Interviewer: The target is a three-repeat ankyrin protein from Enterobacterales: MSIILNKVKAFTNTKENRIEKLLFSNDIDLVKRVLITHPDINLNFINDEGKTALFGADYLKAEALINAGININAKDKDGNTALFFSDYMTSNLLLNKGANVNHRNNFGMTAIFRADRSKASLLIKAGARVNFKSHVDNTTALQMAYIRRDEAVMTVLIEAGADIHHNWRGYSAHAKAFMTTINERQAA

The starting nanobody, numbered sequentially along its chain: EVQLVESGGGLVQTGGSLRLSCTASGSISRFDVMGWYRQVPGTQYELVAGIYGVRKTNYEDSVKGRFTISRDNAKNTLYLQMNSLKPEDTGMYYCAGFILEYMRISWGQGTQVTVSS

Computed backbone of the complex, before any changes:
Amino acid sequence: MSIILNKVKAFTNTKENRIEKLLFSNDIDLVKRVLITHPDINLNFINDEGKTALFGADYLKAEALINAGININAKDKDGNTALFFSDYMTSNLLLNKGANVNHRNNFGMTAIFRADRSKASLLIKAGARVNFKSHVDNTTALQMAYIRRDEAVMTVLIEAGADIHHNWRGYSAHAKAFMTTINERQAA
Amino acid sequence: EVQLVESGGGLVQTGGSLRLSCTASGSISRFDVMGWYRQVPGTQYELVAGIYGVRKTNYEDSVKGRFTISRDNAKNTLYLQMNSLKPEDTGMYYCAGFILEYMRISWGQGTQVTVSS
Repeated sequence: MSIILNKVKAFTNTKENRIEKLLFSNDIDLVKRVLITHPDINLNFINDEGKTALFGADYLKAEALINAGININAKDKDGNTALFFSDYMTSNLLLNKGANVNHRNNFGMTAIFRADRSKASLLIKAGARVNFKSHVDNTTALQMAYIRRDEAVMTVLIEAGADIHHNWRGYSAHAKAFMTTINERQAA
Repeated sequence: EVQLVESGGGLVQTGGSLRLSCTASGSISRFDVMGWYRQVPGTQYELVAGIYGVRKTNYEDSVKGRFTISRDNAKNTLYLQMNSLKPEDTGMYYCAGFILEYMRISWGQGTQVTVSS
């Protein structure tokens, strides 16, 4: 109690500091204490990127914020939600608590566009569509995985029905070649 | 946040050449996709040339063979070499970069290219 309570008291005694900034801390005990001591806190408080404290939160912090009533689908300046940036466990929590798996940011992209293998599989199980064409030159999640040379994600996306025939600047030829390699590995 | 600043625009006669530069305030290597866009008065923005990752390039059909996009990560600069310029190439040219990790696009403020008859 004493160290965490003293930190909260010291912070709130400065005129220039907003108590909501403590919600962005990685110290879960501090965040929980602030939620208890300031039940009227503005959970919609945003940083310079337009992000609430839910963005980038680990599982325990996300759970505490969600239980306090934070808007799970709040958008940052680019239209992203917390689901775009969450790790696997937090992504599962967000999806179970109502995160929109198919939300498209201002670029027409969904969370699956930047997901690693395990998160991509989780998003697909939750109903993620894999063939959205972004506003960034009609690229798909498969093409973004190709650009980043992420074969693990390419495999997950192709197995989930990603379009390998979308002939965008030669990428369809590369996707076809990669699919042949996958089929050969599976036959072995 | 990485900021992008264009330079090298100007007035040029038909058949002339210009080289546009786009300098980044941070590391240009963090961009997964970069490109040059233009807005011809009264039209939507169009992608003129794109560079995807390090090596894959693409061009709008009307500029193929005349324009060359390149990136120099050591100089933190994206280039557009524009040769055999035509009056229809006139417009405001913007450098843009997309960082997938942050789900963010950065735009420059633009540089005017005017091609006279």

Designer: Every structure and binding effect here is a prediction, not a measurement.

Interviewer: In the first round, what does methionine in place of the binder's Phe98, in CDR3, do to affinity?

Designer: It lowers predicted affinity against the parent, meaning the best design so far. Phe98 rests against the target's Phe107, Met109 and Met144. Methionine yields no reliable pose, but I suspect a flexible chain fills that patch less well than a flat ring.

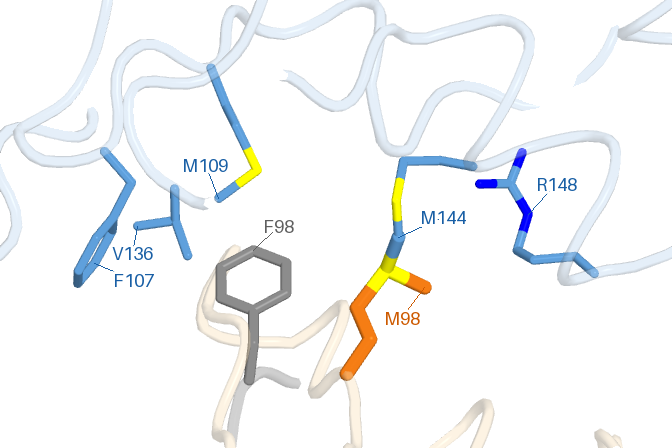
Methionine in place of Phe98 near target Phe107, Met109 and Met144, with the old side chain gray, the new orange and target residues blue. The close-ups each come from a single predicted structure, whose polar contacts are dashed; only those that persist from model to model count as bonds in the text.

Interviewer: Any binding benefit from isoleucine in place of Met103, also in CDR3?

Designer: None, it's a large predicted liability. Met103 nestles among the target's Phe84, Phe85, Met109, Phe113 and Arg114, and its backbone hydrogen-bonds to Asn80. The variant can't be placed confidently; a shorter, branched chain probably fits that pocket poorly.

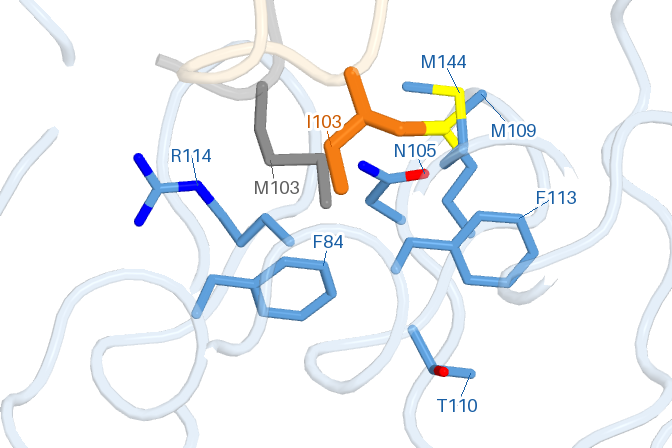
Isoleucine in place of Met103, near target Phe84, Met109, Phe113 and Arg114.

Interviewer: With asparagine in place of Arg104 next door, how does the binder compare with the parent?

Designer: It's predicted to bind worse. Arg104 forms a salt bridge with the target's Glu49. The new pose is uncertain, but a short, neutral amide cannot supply that charge pairing.

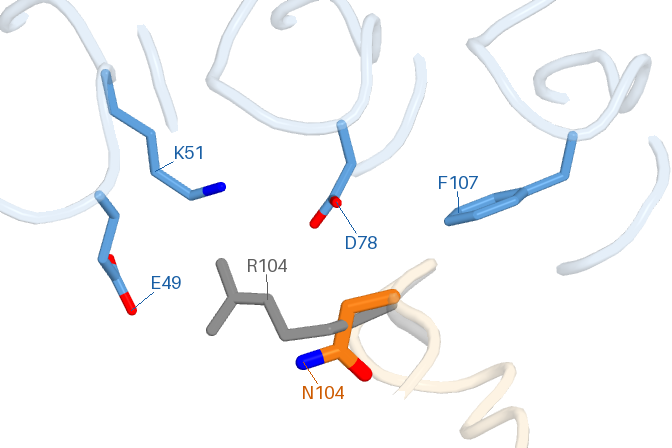
Asparagine in place of Arg104, near target Glu49, Lys51 and Asp78.

Interviewer: Alanine in place of Leu100, in CDR3: gain, loss or wash?

Designer: A large predicted loss. Leu100 lies against the target's Phe113, Arg114, Met144 and Arg148. No dependable pose emerges, though a lone methyl group would presumably leave that space unfilled.

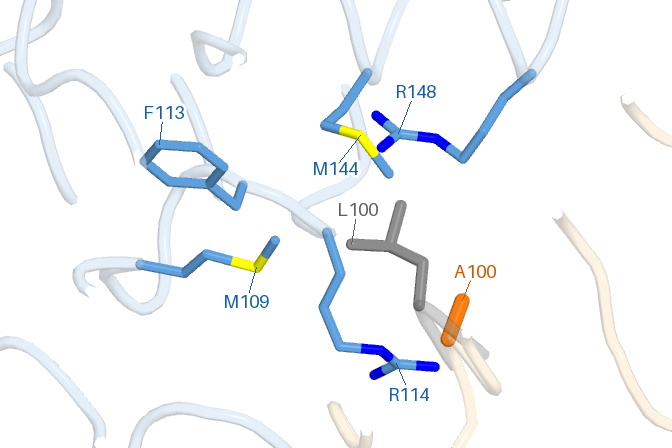
Alanine in place of Leu100, near target Phe113, Arg114, Met144 and Arg148.

Interviewer: Tell me whether arginine in place of Lys56, in CDR2, affects binding.

Designer: It doesn't appear to in the predictions. Lysine hydrogen-bonds to the target's His174. Arginine bonds to Tyr146 instead and leans on Tyr146 and Tyr171, but brings its positive charge near Arg149. Those effects may cancel. The starting design remains the parent.

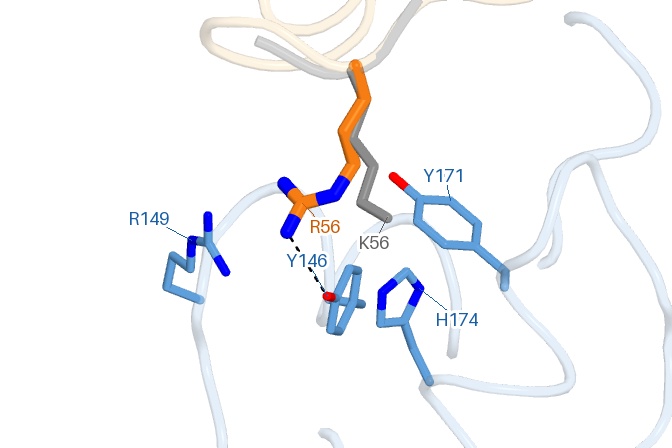
Arginine in place of Lys56, near target Tyr146, Arg149, Tyr171 and His174.

Interviewer: How should threonine in place of Leu100 rank against the parent?

Designer: Below it in predicted binding. The pose is unresolved, but threonine is smaller and more polar than leucine, so it probably covers the target's Met144 and arginine stems less well.

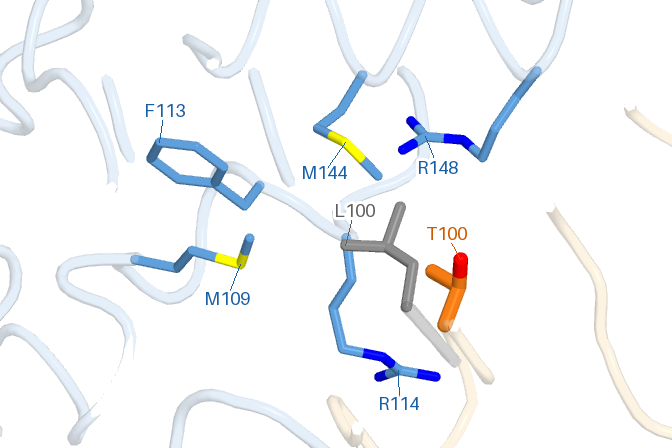
Threonine in place of Leu100, near target Phe113, Arg114, Met144 and Arg148.

Interviewer: What does methionine in place of Val33, in CDR1, do to affinity?

Designer: It raises predicted affinity, and this becomes the parent. Valine only grazes the target's Val136, Met144 and Ile147. Methionine settles against all three, plus Thr139. Its reach into this mostly nonpolar patch seems to outweigh some lost packing between the binder's Met103 and target Asn80.

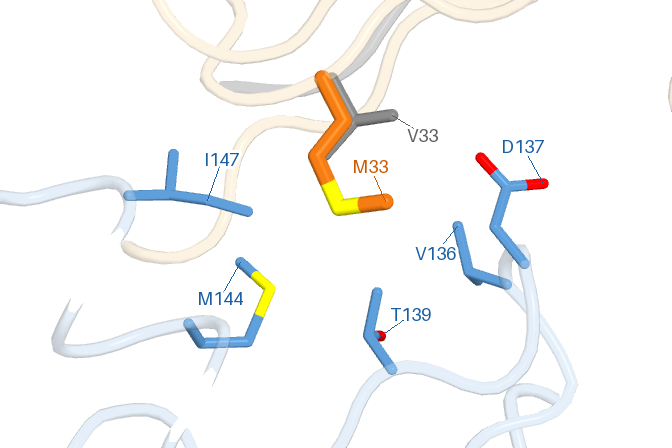
Methionine in place of Val33, near target Val136, Thr139, Met144 and Ile147.

Interviewer: Any benefit from asparagine in place of Val54, in CDR2?

Designer: No predicted benefit, no harm. Neither side chain keeps a lasting contact with the target, which probably explains the indifference. Valine stays.

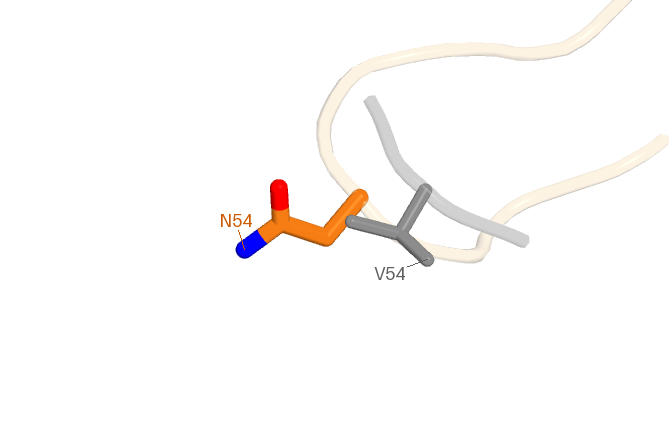
Asparagine in place of Val54, with no target residue close enough to draw.

Interviewer: Following isoleucine in place of Lys56, how does the binder compare?

Designer: It's predicted to bind better, so the swap carries forward. In this round's parent, lysine lies against the target's Tyr171; isoleucine meets Tyr146 and Trp168 instead. Arginine also reaches Tyr146 without a gain, so these rings seem to favor an uncharged, hydrophobic partner.

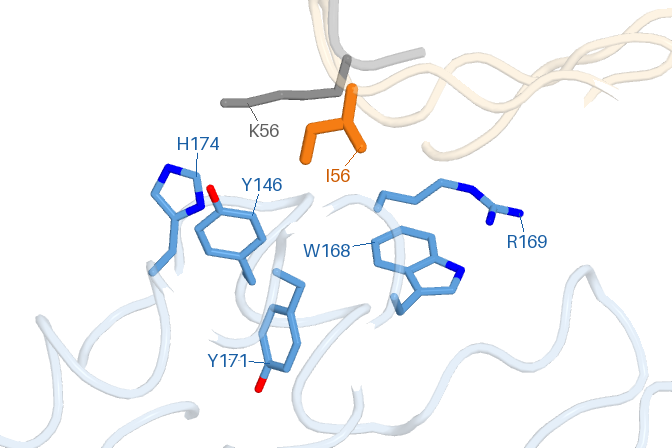
Isoleucine in place of Lys56, near target Tyr146, Trp168 and Tyr171.

Interviewer: Methionine in place of Asp32, in CDR1: gain, loss or wash?

Designer: A predicted gain, and the new parent. Aspartate touches the target's Arg148 and forms a salt bridge with it. Methionine trades that for packing against Met144 and Ile147, and burying nonpolar surface may be worth more here.

Other contacts change too. The binder's Asn58 gains a hydrogen bond to target Asp137, while its Leu100 loses touch with Met144. Its Glu1 and Arg55 approach like charges, Glu49 and Arg149 respectively.

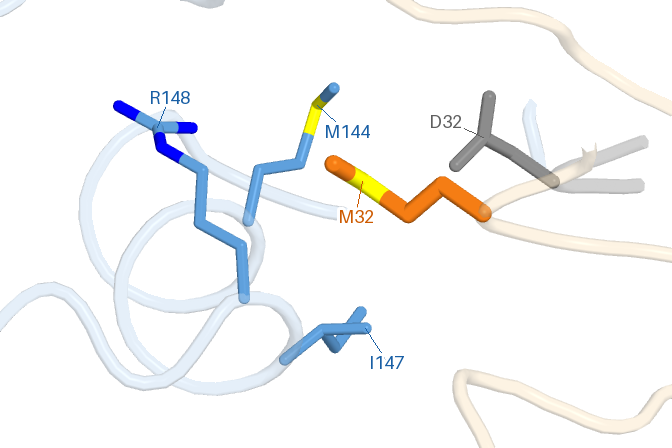
Methionine in place of Asp32, near target Met144, Ile147 and Arg148.

Interviewer: Does methionine in place of Ile105, in CDR3, affect binding?

Designer: Not appreciably, as modelled. Isoleucine touches the target's Phe107 and Phe178. Methionine keeps only Phe107, and the binder's Met33 loses contact with Ile147. The contacts don't explain why that costs so little. Isoleucine stays.

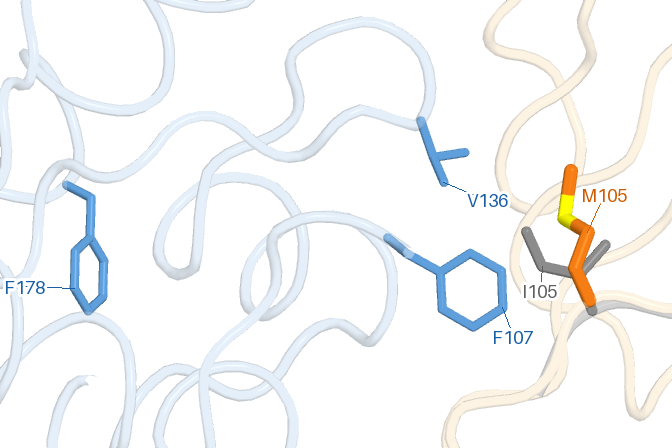
Methionine in place of Ile105, near target Phe107 and Phe178.

Interviewer: Where does isoleucine in place of Leu100 rank?

Designer: Level with the parent in predicted binding, so leucine stays. Both sit against the target's Arg114 and Arg148, with a backbone hydrogen bond to Arg114, and isoleucine also reaches Met144. Hydrophobic bulk seems to matter more here than where the chain branches.

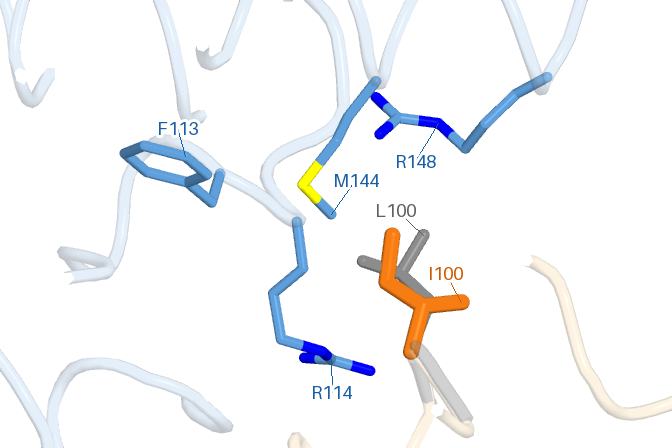
Isoleucine in place of Leu100, near target Arg114, Met144 and Arg148.

Interviewer: What does arginine in place of Tyr52, in CDR2, do to affinity?

Designer: It lowers predicted affinity. Tyrosine hydrogen-bonds to the target's Asp137 and rests against Asp137, Ile147 and Trp168. Arginine keeps those neighbors, bonding to Asp137's backbone and adding a salt bridge with its side chain. Elsewhere, the binder's Met33 loses Ile147, while its Arg55 escapes Arg149. The contacts don't fully explain the loss; perhaps a ring suits these nonpolar neighbors better than a charge does.

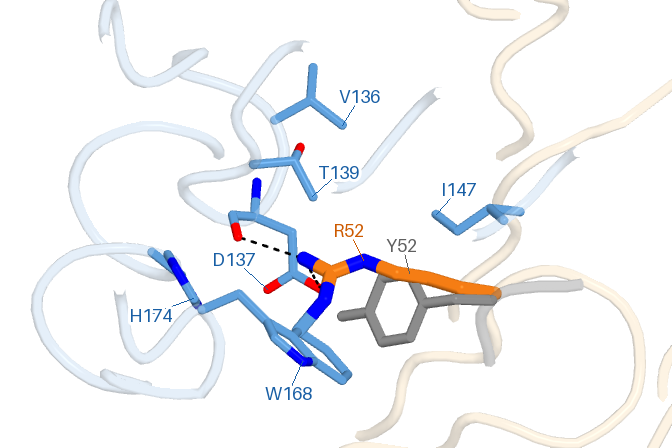
Arginine in place of Tyr52, near target Asp137, Ile147 and Trp168.

Interviewer: Any benefit from isoleucine in place of Arg104?

Designer: None, it's a predicted liability. In this parent, arginine forms salt bridges with the target's Glu49 and Asp78, despite Lys51 nearby. Isoleucine merely brushes Asp78 and Phe107, and the binder shifts, with its Glu1 no longer near Glu49. Since asparagine also fares worse, the long, positive side chain probably matters.

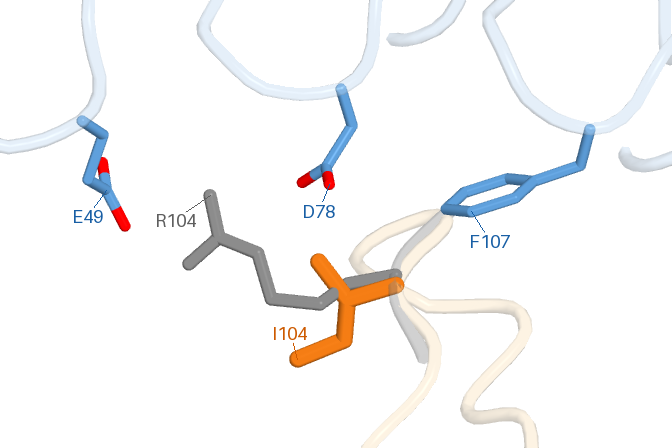
Isoleucine in place of Arg104, near target Glu49, Asp78 and Phe107.

Interviewer: With asparagine in place of Leu100, how does the binder compare?

Designer: It's predicted to bind worse. The backbone hydrogen bond to the target's Arg114 survives, but the packing against Arg114 and Arg148 goes. The binder's Glu1 also leaves Glu49, without rescuing the result. Taken with alanine, threonine and isoleucine, this suggests the site needs both size and hydrophobicity.

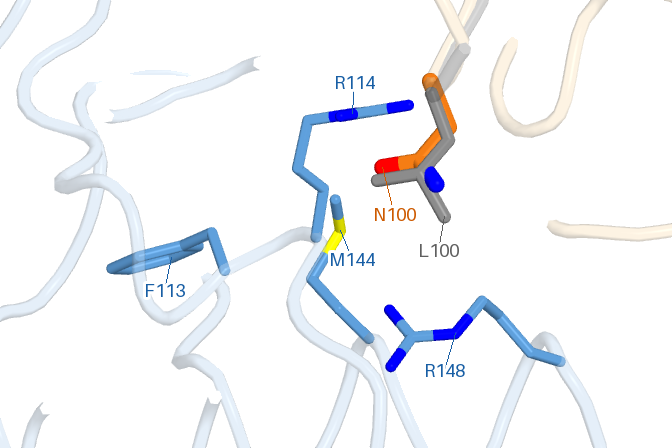
Asparagine in place of Leu100, near target Arg114, Met144 and Arg148.

Interviewer: Which design is best overall?

Designer: The one carrying Met32, Met33 and Ile56. It has a confidently modelled interface and is predicted to bind far better than the start: EVQLVESGGGLVQTGGSLRLSCTASGSISRFMMMGWYRQVPGTQYELVAGIYGVRITNYEDSVKGRFTISRDNAKNTLYLQMNSLKPEDTGMYYCAGFILEYMRISWGQGTQVTVSS

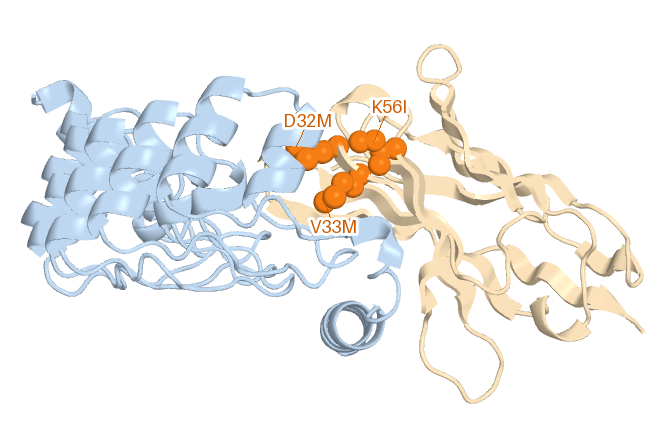
The final complex, with the target pale blue, the binder pale orange and side chains that differ from the start as orange spheres.

Interviewer: So what does this target want from a binder?

Designer: The predictions favor hydrophobic coverage with a few polar anchors. That means methionines at binder positions 32 and 33 for the target's Val136, Met144 and Ile147, and isoleucine at 56 for Tyr146 and Trp168. Tyr52 adds a ring and a hydrogen bond to Asp137.

In CDR3, they favor aromatic Phe98, leucine or isoleucine at 100, unbranched Met103 beside the target's Phe84 and Phe85, and positive Arg104 facing Glu49 and Asp78. Positions 54 and 105 tolerate the one swap each receives.

They disfavor small or polar residues at 100, branching at 103 and losing the charge at 104. Nor do they reward every salt bridge: methionine outranks aspartate at 32, and tyrosine outranks arginine at 52.